Reshaping a two-helix minibinder against a Rhodococcus DUF6968 protein

The surface covered by this binder ran from the target's acidic N-terminal tail, across a glycine-rich strand and the helix beside it, to a strand near the C-terminus. The target was a DUF6968 domain-containing protein from Rhodococcus, and the binder was a 73-residue miniprotein with two helices. The structures and binding effects described here came from computation, not measurement.

Target sequence: MDELPTFIADDIVMARTFDSPNGQVVLEVNTPRPFDAAAPEGDYCCTFRISGNMDAPYDGFGGGVDAVQALLLALAMAHEELRQTSPELTFLGETNLGLPVLNIKPDNAIEAVVSFPAP

Starting binder: SDEEELEKHLKLLEKLIEKLEKEFEERLENFKKKNPNATEEEIEKFVKGFARLMQLKILQFVWPYLERMARKQ

At each step, a script made substitutions in the incumbent, the best binder so far, and the variant was compared with it.

The first step changed Lys11 to Arg, Glu23 to Asp and Arg27 to Gln, all in the first helix. The model suggested that this left affinity higher than before. Arg11 formed a salt bridge with the target's Asp2, where lysine had lacked a steady partner. Asp23 stayed against the target's Tyr58 and added a hydrogen bond to it. Gln27 replaced a salt bridge to the target's Glu81 with a hydrogen bond and reached its Thr85. The credit could not be divided, and all three substitutions entered the incumbent.

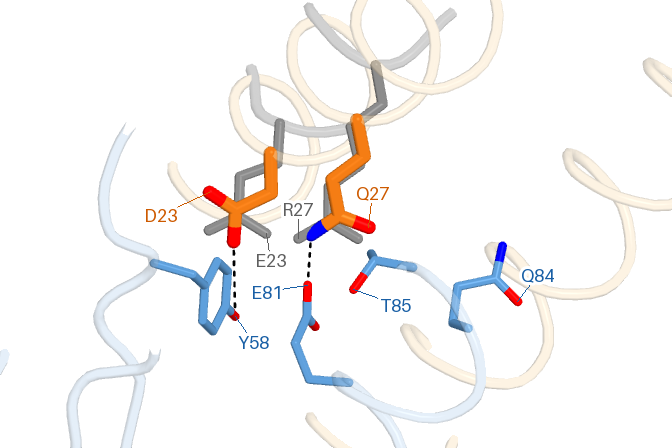
Arg27 to Gln and Glu23 to Asp near the target's Tyr58, Glu81, Gln84 and Thr85, with old side chains gray, new ones orange and target residues blue. Only one of the repeated predictions is pictured each time, with dashes for its possible hydrogen bonds; some don't hold up in repeat predictions, and the text doesn't count them.

Next came Gln27 to Phe. According to the prediction, this variant bound worse than the incumbent. The ring lay against the target's Tyr58, Glu81 and Thr85 but could not hydrogen-bond to the glutamate, and the binder's Asp23 lost its packing against Tyr58. A polar partner probably suited that carboxylate better, and Gln27 stayed.

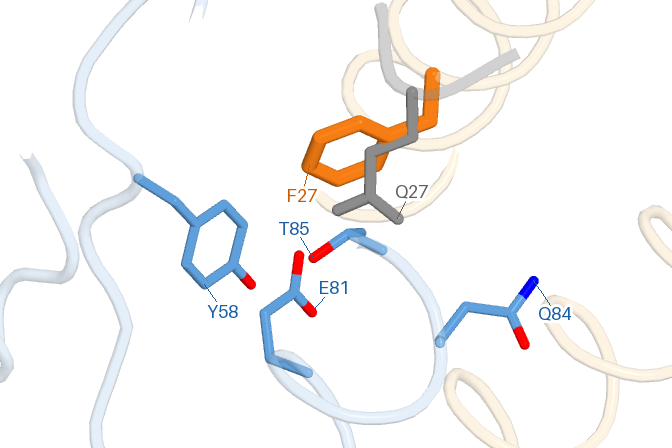
Gln27 to Phe, with the target's Tyr58, Glu81, Gln84 and Thr85.

The third step combined Lys15 to Asp, Asp23 to Glu and Gly49 to Gln. It seemed from the model that affinity fell. Lys15 had made a salt bridge with the target's Glu3 and a hydrogen bond to its Asp2 backbone, whereas aspartate touched only the target's Leu4. Glu23 lost the hydrogen bond to the target's Tyr58, and Gln49, like glycine, only grazed its Gln84. Reversing a charge beside the acidic tail was a plausible cause, though untested alone. None was kept.

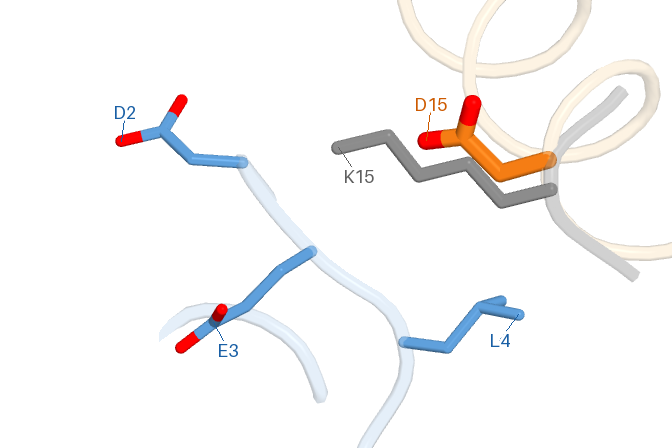
Lys15 to Asp beside the target's Asp2, Glu3 and Leu4.

A variant with Leu12 to Phe, Arg52 to Gly and Tyr65 to Val was then compared with the incumbent. Its predicted binding was judged worse. Leu12 had rested on the target's Asp2 and Glu3, while phenylalanine spread over its Glu3, Leu4, Pro5, Phe35 and Phe61. In the second helix, Gly52 gave up a salt bridge to the target's Glu80, and Val65 lost a faint contact with its Asp43. Glycine also tends to weaken helices, so the ring was not necessarily at fault. The incumbent stood.

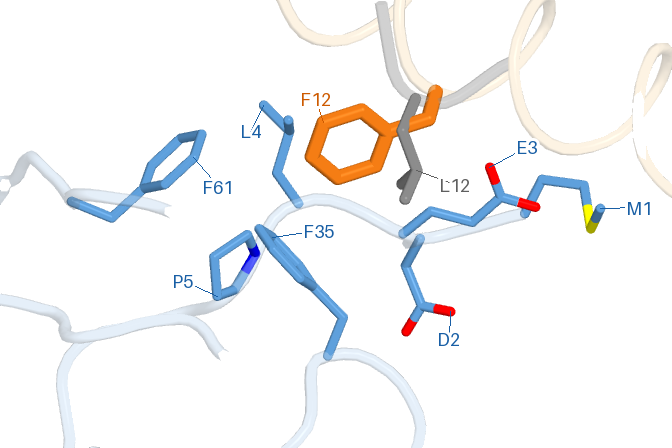
Leu12 to Phe among the target's Met1 to Pro5, Phe35 and Phe61.

For Leu12 to Glu on its own, computed binding strength was far lower than for the incumbent. The model could not place this binder reliably, leaving no new contacts to read. A carboxylate in place of a hydrophobic side chain would probably be repelled by the target's Asp2 and Glu3. Leucine remained.

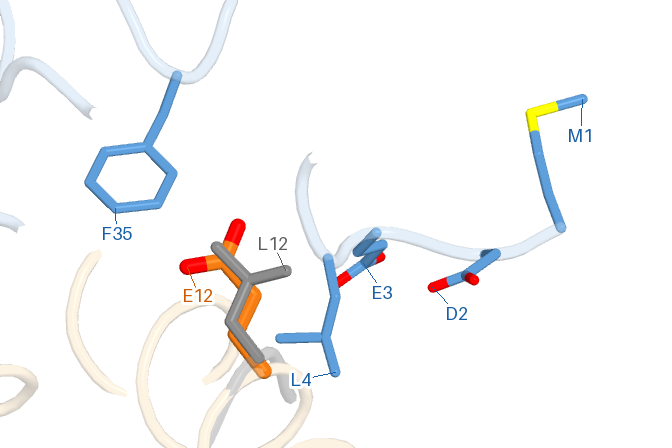
Leu12 to Glu, with the target's Met1 to Leu4 and Phe35.

The sixth step changed Lys19 to Tyr, Lys34 to Arg and Gln60 to Glu. The model suggested far lower affinity and gave no trustworthy complex. Lys19 had hydrogen-bonded to the target's Tyr58 and Asp59 backbone, Lys34 to its Thr85 backbone, and Gln60 to its backbone at Phe61 and Gly63. Glutamate lacks glutamine's hydrogen-bond donor and might have buried a charge near the target's Met77, but the other substitutions could also have contributed. All were dropped.

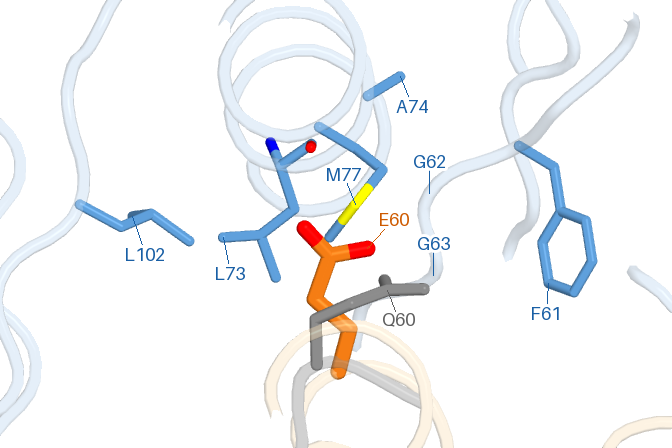
Gln60 to Glu, with the target's Phe61 to Gly63, Leu73, Ala74, Met77 and Leu102.

Arg11 to Lys, Leu12 to His and Asp23 to Asn followed. According to the prediction, the variant bound far worse, again with no dependable placement. The substitutions touched the salt bridge to the target's Asp2, the leucine against its tail and the hydrogen bond to its Tyr58. Since the starting binder had docked with Lys11, suspicion fell more on the others, particularly a second polar replacement for Leu12. The incumbent was unchanged.

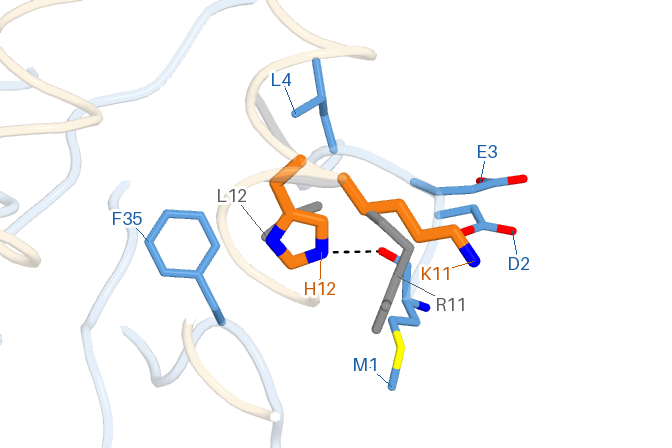
Leu12 to His and Arg11 to Lys near the target's Met1 to Leu4 and Phe35.

With Leu16 to Gln, it seemed that predicted affinity went down. Leucine had sat against the target's Phe61, while glutamine only brushed that ring and the target's Leu4. The binder's nearby Lys19 also lost its hold on the target's Leu4, Tyr58 and Asp59. This patch apparently needed a nonpolar partner, and Leu16 was retained.

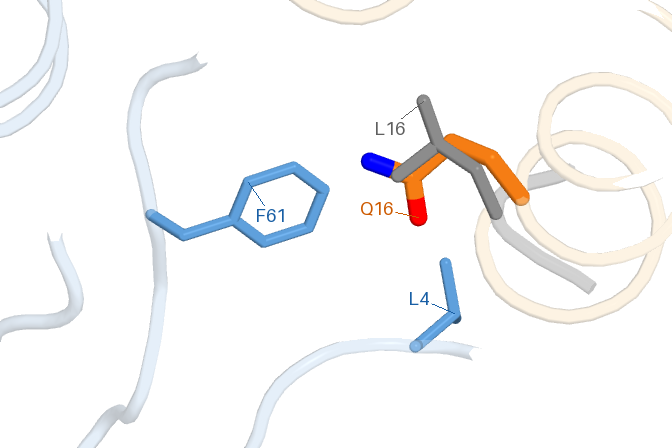
Leu16 to Gln beside the target's Leu4 and Phe61.

The ninth step tested Phe50 to Ser in the second helix. Its modelled binding was judged better than the incumbent's. The ring had leaned on the target's Gln84, and serine hydrogen-bonded to that residue instead. A small hydroxyl may have matched the amide better, even though the binder's Lys57 and Gln60 lost some packing against the target's helix. Ser50 was carried forward.

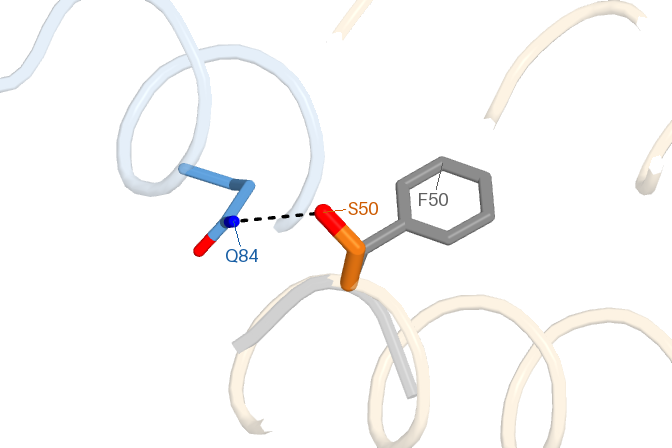
Phe50 to Ser next to the target's Gln84.

For Lys34 to His, predicted binding strength was about level with the incumbent. Lysine had by now only a slight contact with the target's Thr85, and histidine found a hydrogen bond to its Asp55. That bond, at the rim of the interface, may have been too exposed to water to add much. Lys34 stayed.

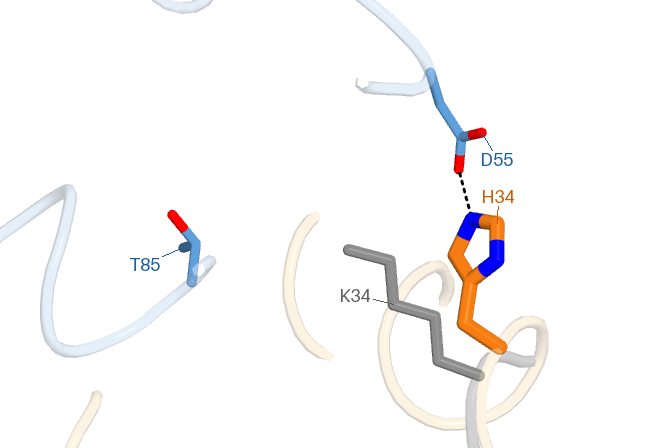
Lys34 to His, with the target's Asp55 and Thr85.

Then came Trp63 to Arg, which the model suggested left affinity much higher than before. Tryptophan had lain against the target's Ile110. Arginine preserved that contact and added a hydrogen bond to the backbone of the target's Asn108, while the binder's Tyr65 backbone gained one to the target's Asp43. Arginine's long nonpolar stem and polar tip probably served both needs of this site, and its charge may have suited the acidic target. Arg63 joined the incumbent.

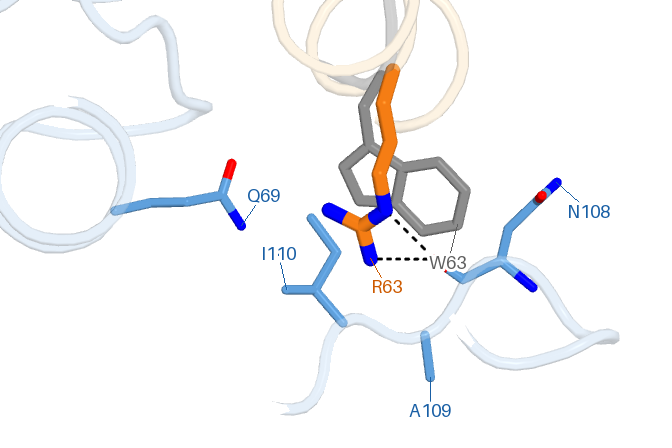
Trp63 to Arg near the target's Gln69, Asn108, Ala109 and Ile110.

The twelfth step changed Gln60 to Leu. According to the prediction, the variant bound much like the incumbent. Leucine gave up the hydrogen bonds to the target's Phe61 and Gly63 backbone but stayed against its Met77, and the binder's Leu56 and Lys57 gained packing nearby. Nonpolar contact may have offset the lost bonds. Gln60 remained in the incumbent.

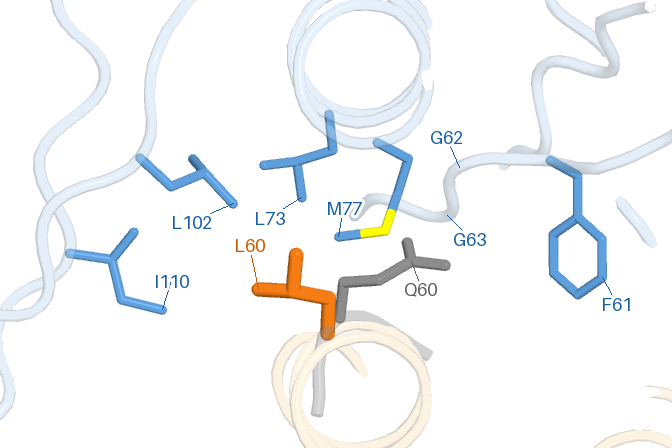
Gln60 to Leu, with the target's Phe61 to Gly63, Leu73, Met77, Leu102 and Ile110.

With Glu26 to Arg, it seemed that computed affinity stayed roughly where it was. Neither side chain engaged the target steadily, which probably explained why reversing this charge mattered little, although the binder's Asp23 and Lys34 lost hydrogen bonds. The substitution was not adopted.

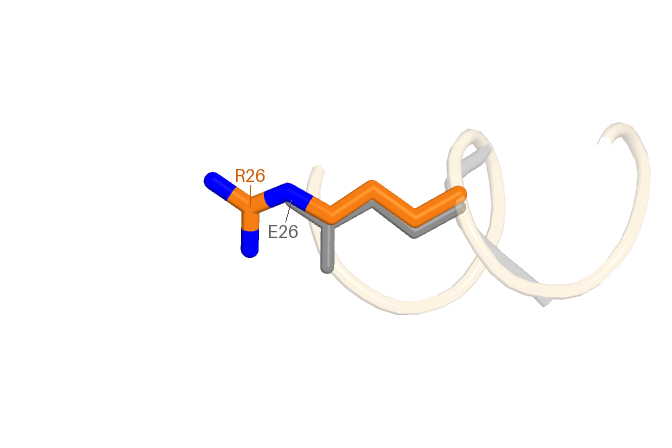
Glu26 to Arg, with no target residue close enough to be drawn.

A variant combining Lys8 to Asn, Gln60 to Leu and Pro64 to Leu was compared next. Its predicted binding was judged better. Proline had touched the target's Gly64 and Val65, and leucine extended that contact to its Phe35, Asp43 and Gly63. Removing a proline may also have steadied the helix. Leu60 again met the target's Met77, while Asn8 surrendered a salt bridge to its Asp36, and the binder's Arg52 lost one to its Glu80. Leu60 alone had made little difference, so Leu64 was the likeliest contributor, though it was not isolated. All three were carried forward.

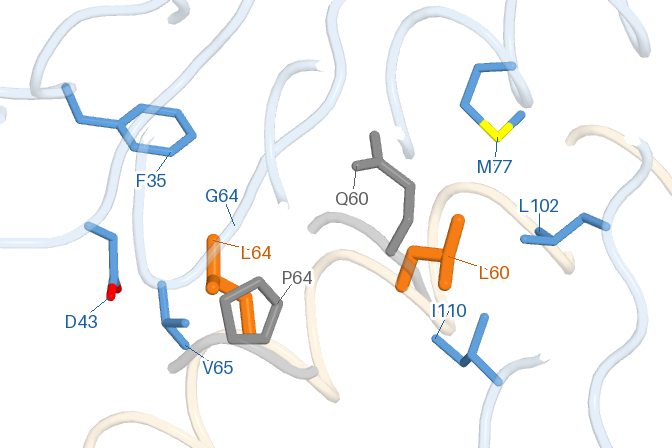
Pro64 to Leu and Gln60 to Leu, with the target's Phe35, Asp43, Gly64, Val65, Met77, Leu102 and Ile110.

For Leu64 to Val, modelled binding strength was lower than for the incumbent. Valine still met the target's Asp43, Gly63 and Gly64 but no longer its Phe35 or Val65. Its shorter reach and poorer fit to a helix probably outweighed a new hydrogen bond between the binder's Glu67 and the target's Gln69. Leu64 was kept.

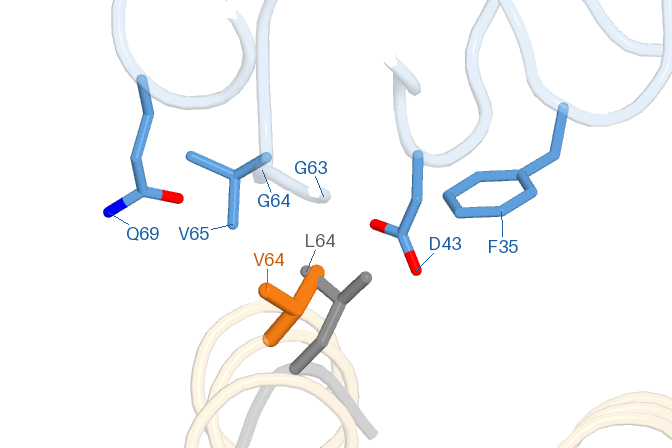
Leu64 to Val among the target's Phe35, Asp43, Gly63 to Val65 and Gln69.

The sixteenth step changed Lys48 to Glu, Leu66 to Asn and Glu67 to Gln. The model suggested that affinity stayed about where it was. Positions 48 and 66 had no steady hold on the target before or after, and Gln67 rested against the target's Val65 just as glutamate had. The incumbent stood.

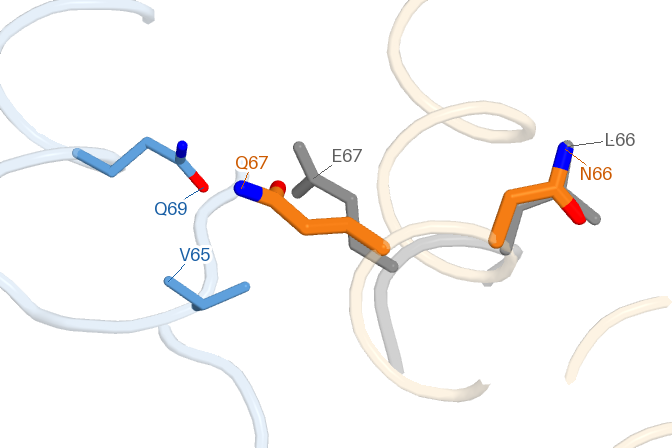
Glu67 to Gln and Leu66 to Asn, with the target's Val65 and Gln69.

The best design was therefore the one from the fourteenth step, carrying Asn8, Arg11, Asp23, Gln27, Ser50, Leu60, Arg63 and Leu64. It was predicted to bind far better than the starting binder, with a confidently modelled interface.

Final binder: SDEEELENHLRLLEKLIEKLEKDFEEQLENFKKKNPNATEEEIEKFVKGSARLMQLKILLFVRLYLERMARKQ

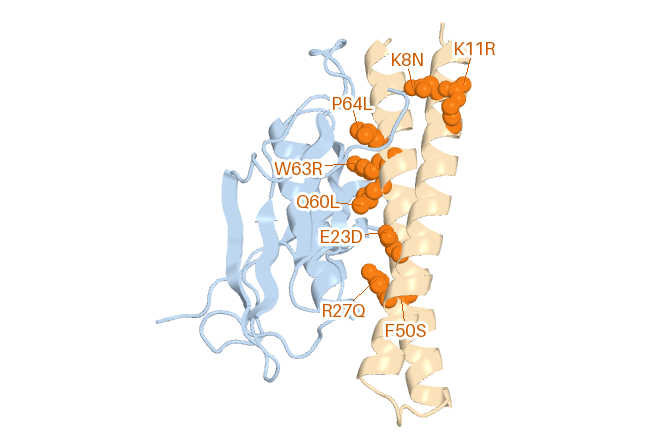
The final complex, with the target pale blue, the binder pale orange and side chains that differ from the start as orange spheres.

Along the binder's first helix, the predictions favored leucines at 12 and 16, against the target's tail and Phe61, with Lys15 and Lys19 supplying polar contacts beside them. They also favored hydrogen-bonding side chains facing the target's helix, with Gln27 at its Glu81 and Ser50 at its Gln84.

In the second helix, the predictions favored Arg63, reaching the target's Ile110 and Asn108 backbone, and a hydrophobic residue at 64 long enough to meet its Phe35 and Val65. Position 60 accepted glutamine or leucine. The binder's Leu53, Leu56, Lys57, Leu59 and Phe61 lined the modelled interface but were never varied, while the substitutions tried at 26, 48, 66 and 67 mattered little.

The clearest things to avoid, by these predictions, were glutamate at 12, glutamine at 16, phenylalanine at 27 or 50, and shortening Leu64 to valine. Histidine at 12 and acidic residues at 15 or 60 also looked risky, though they were tried only alongside other substitutions.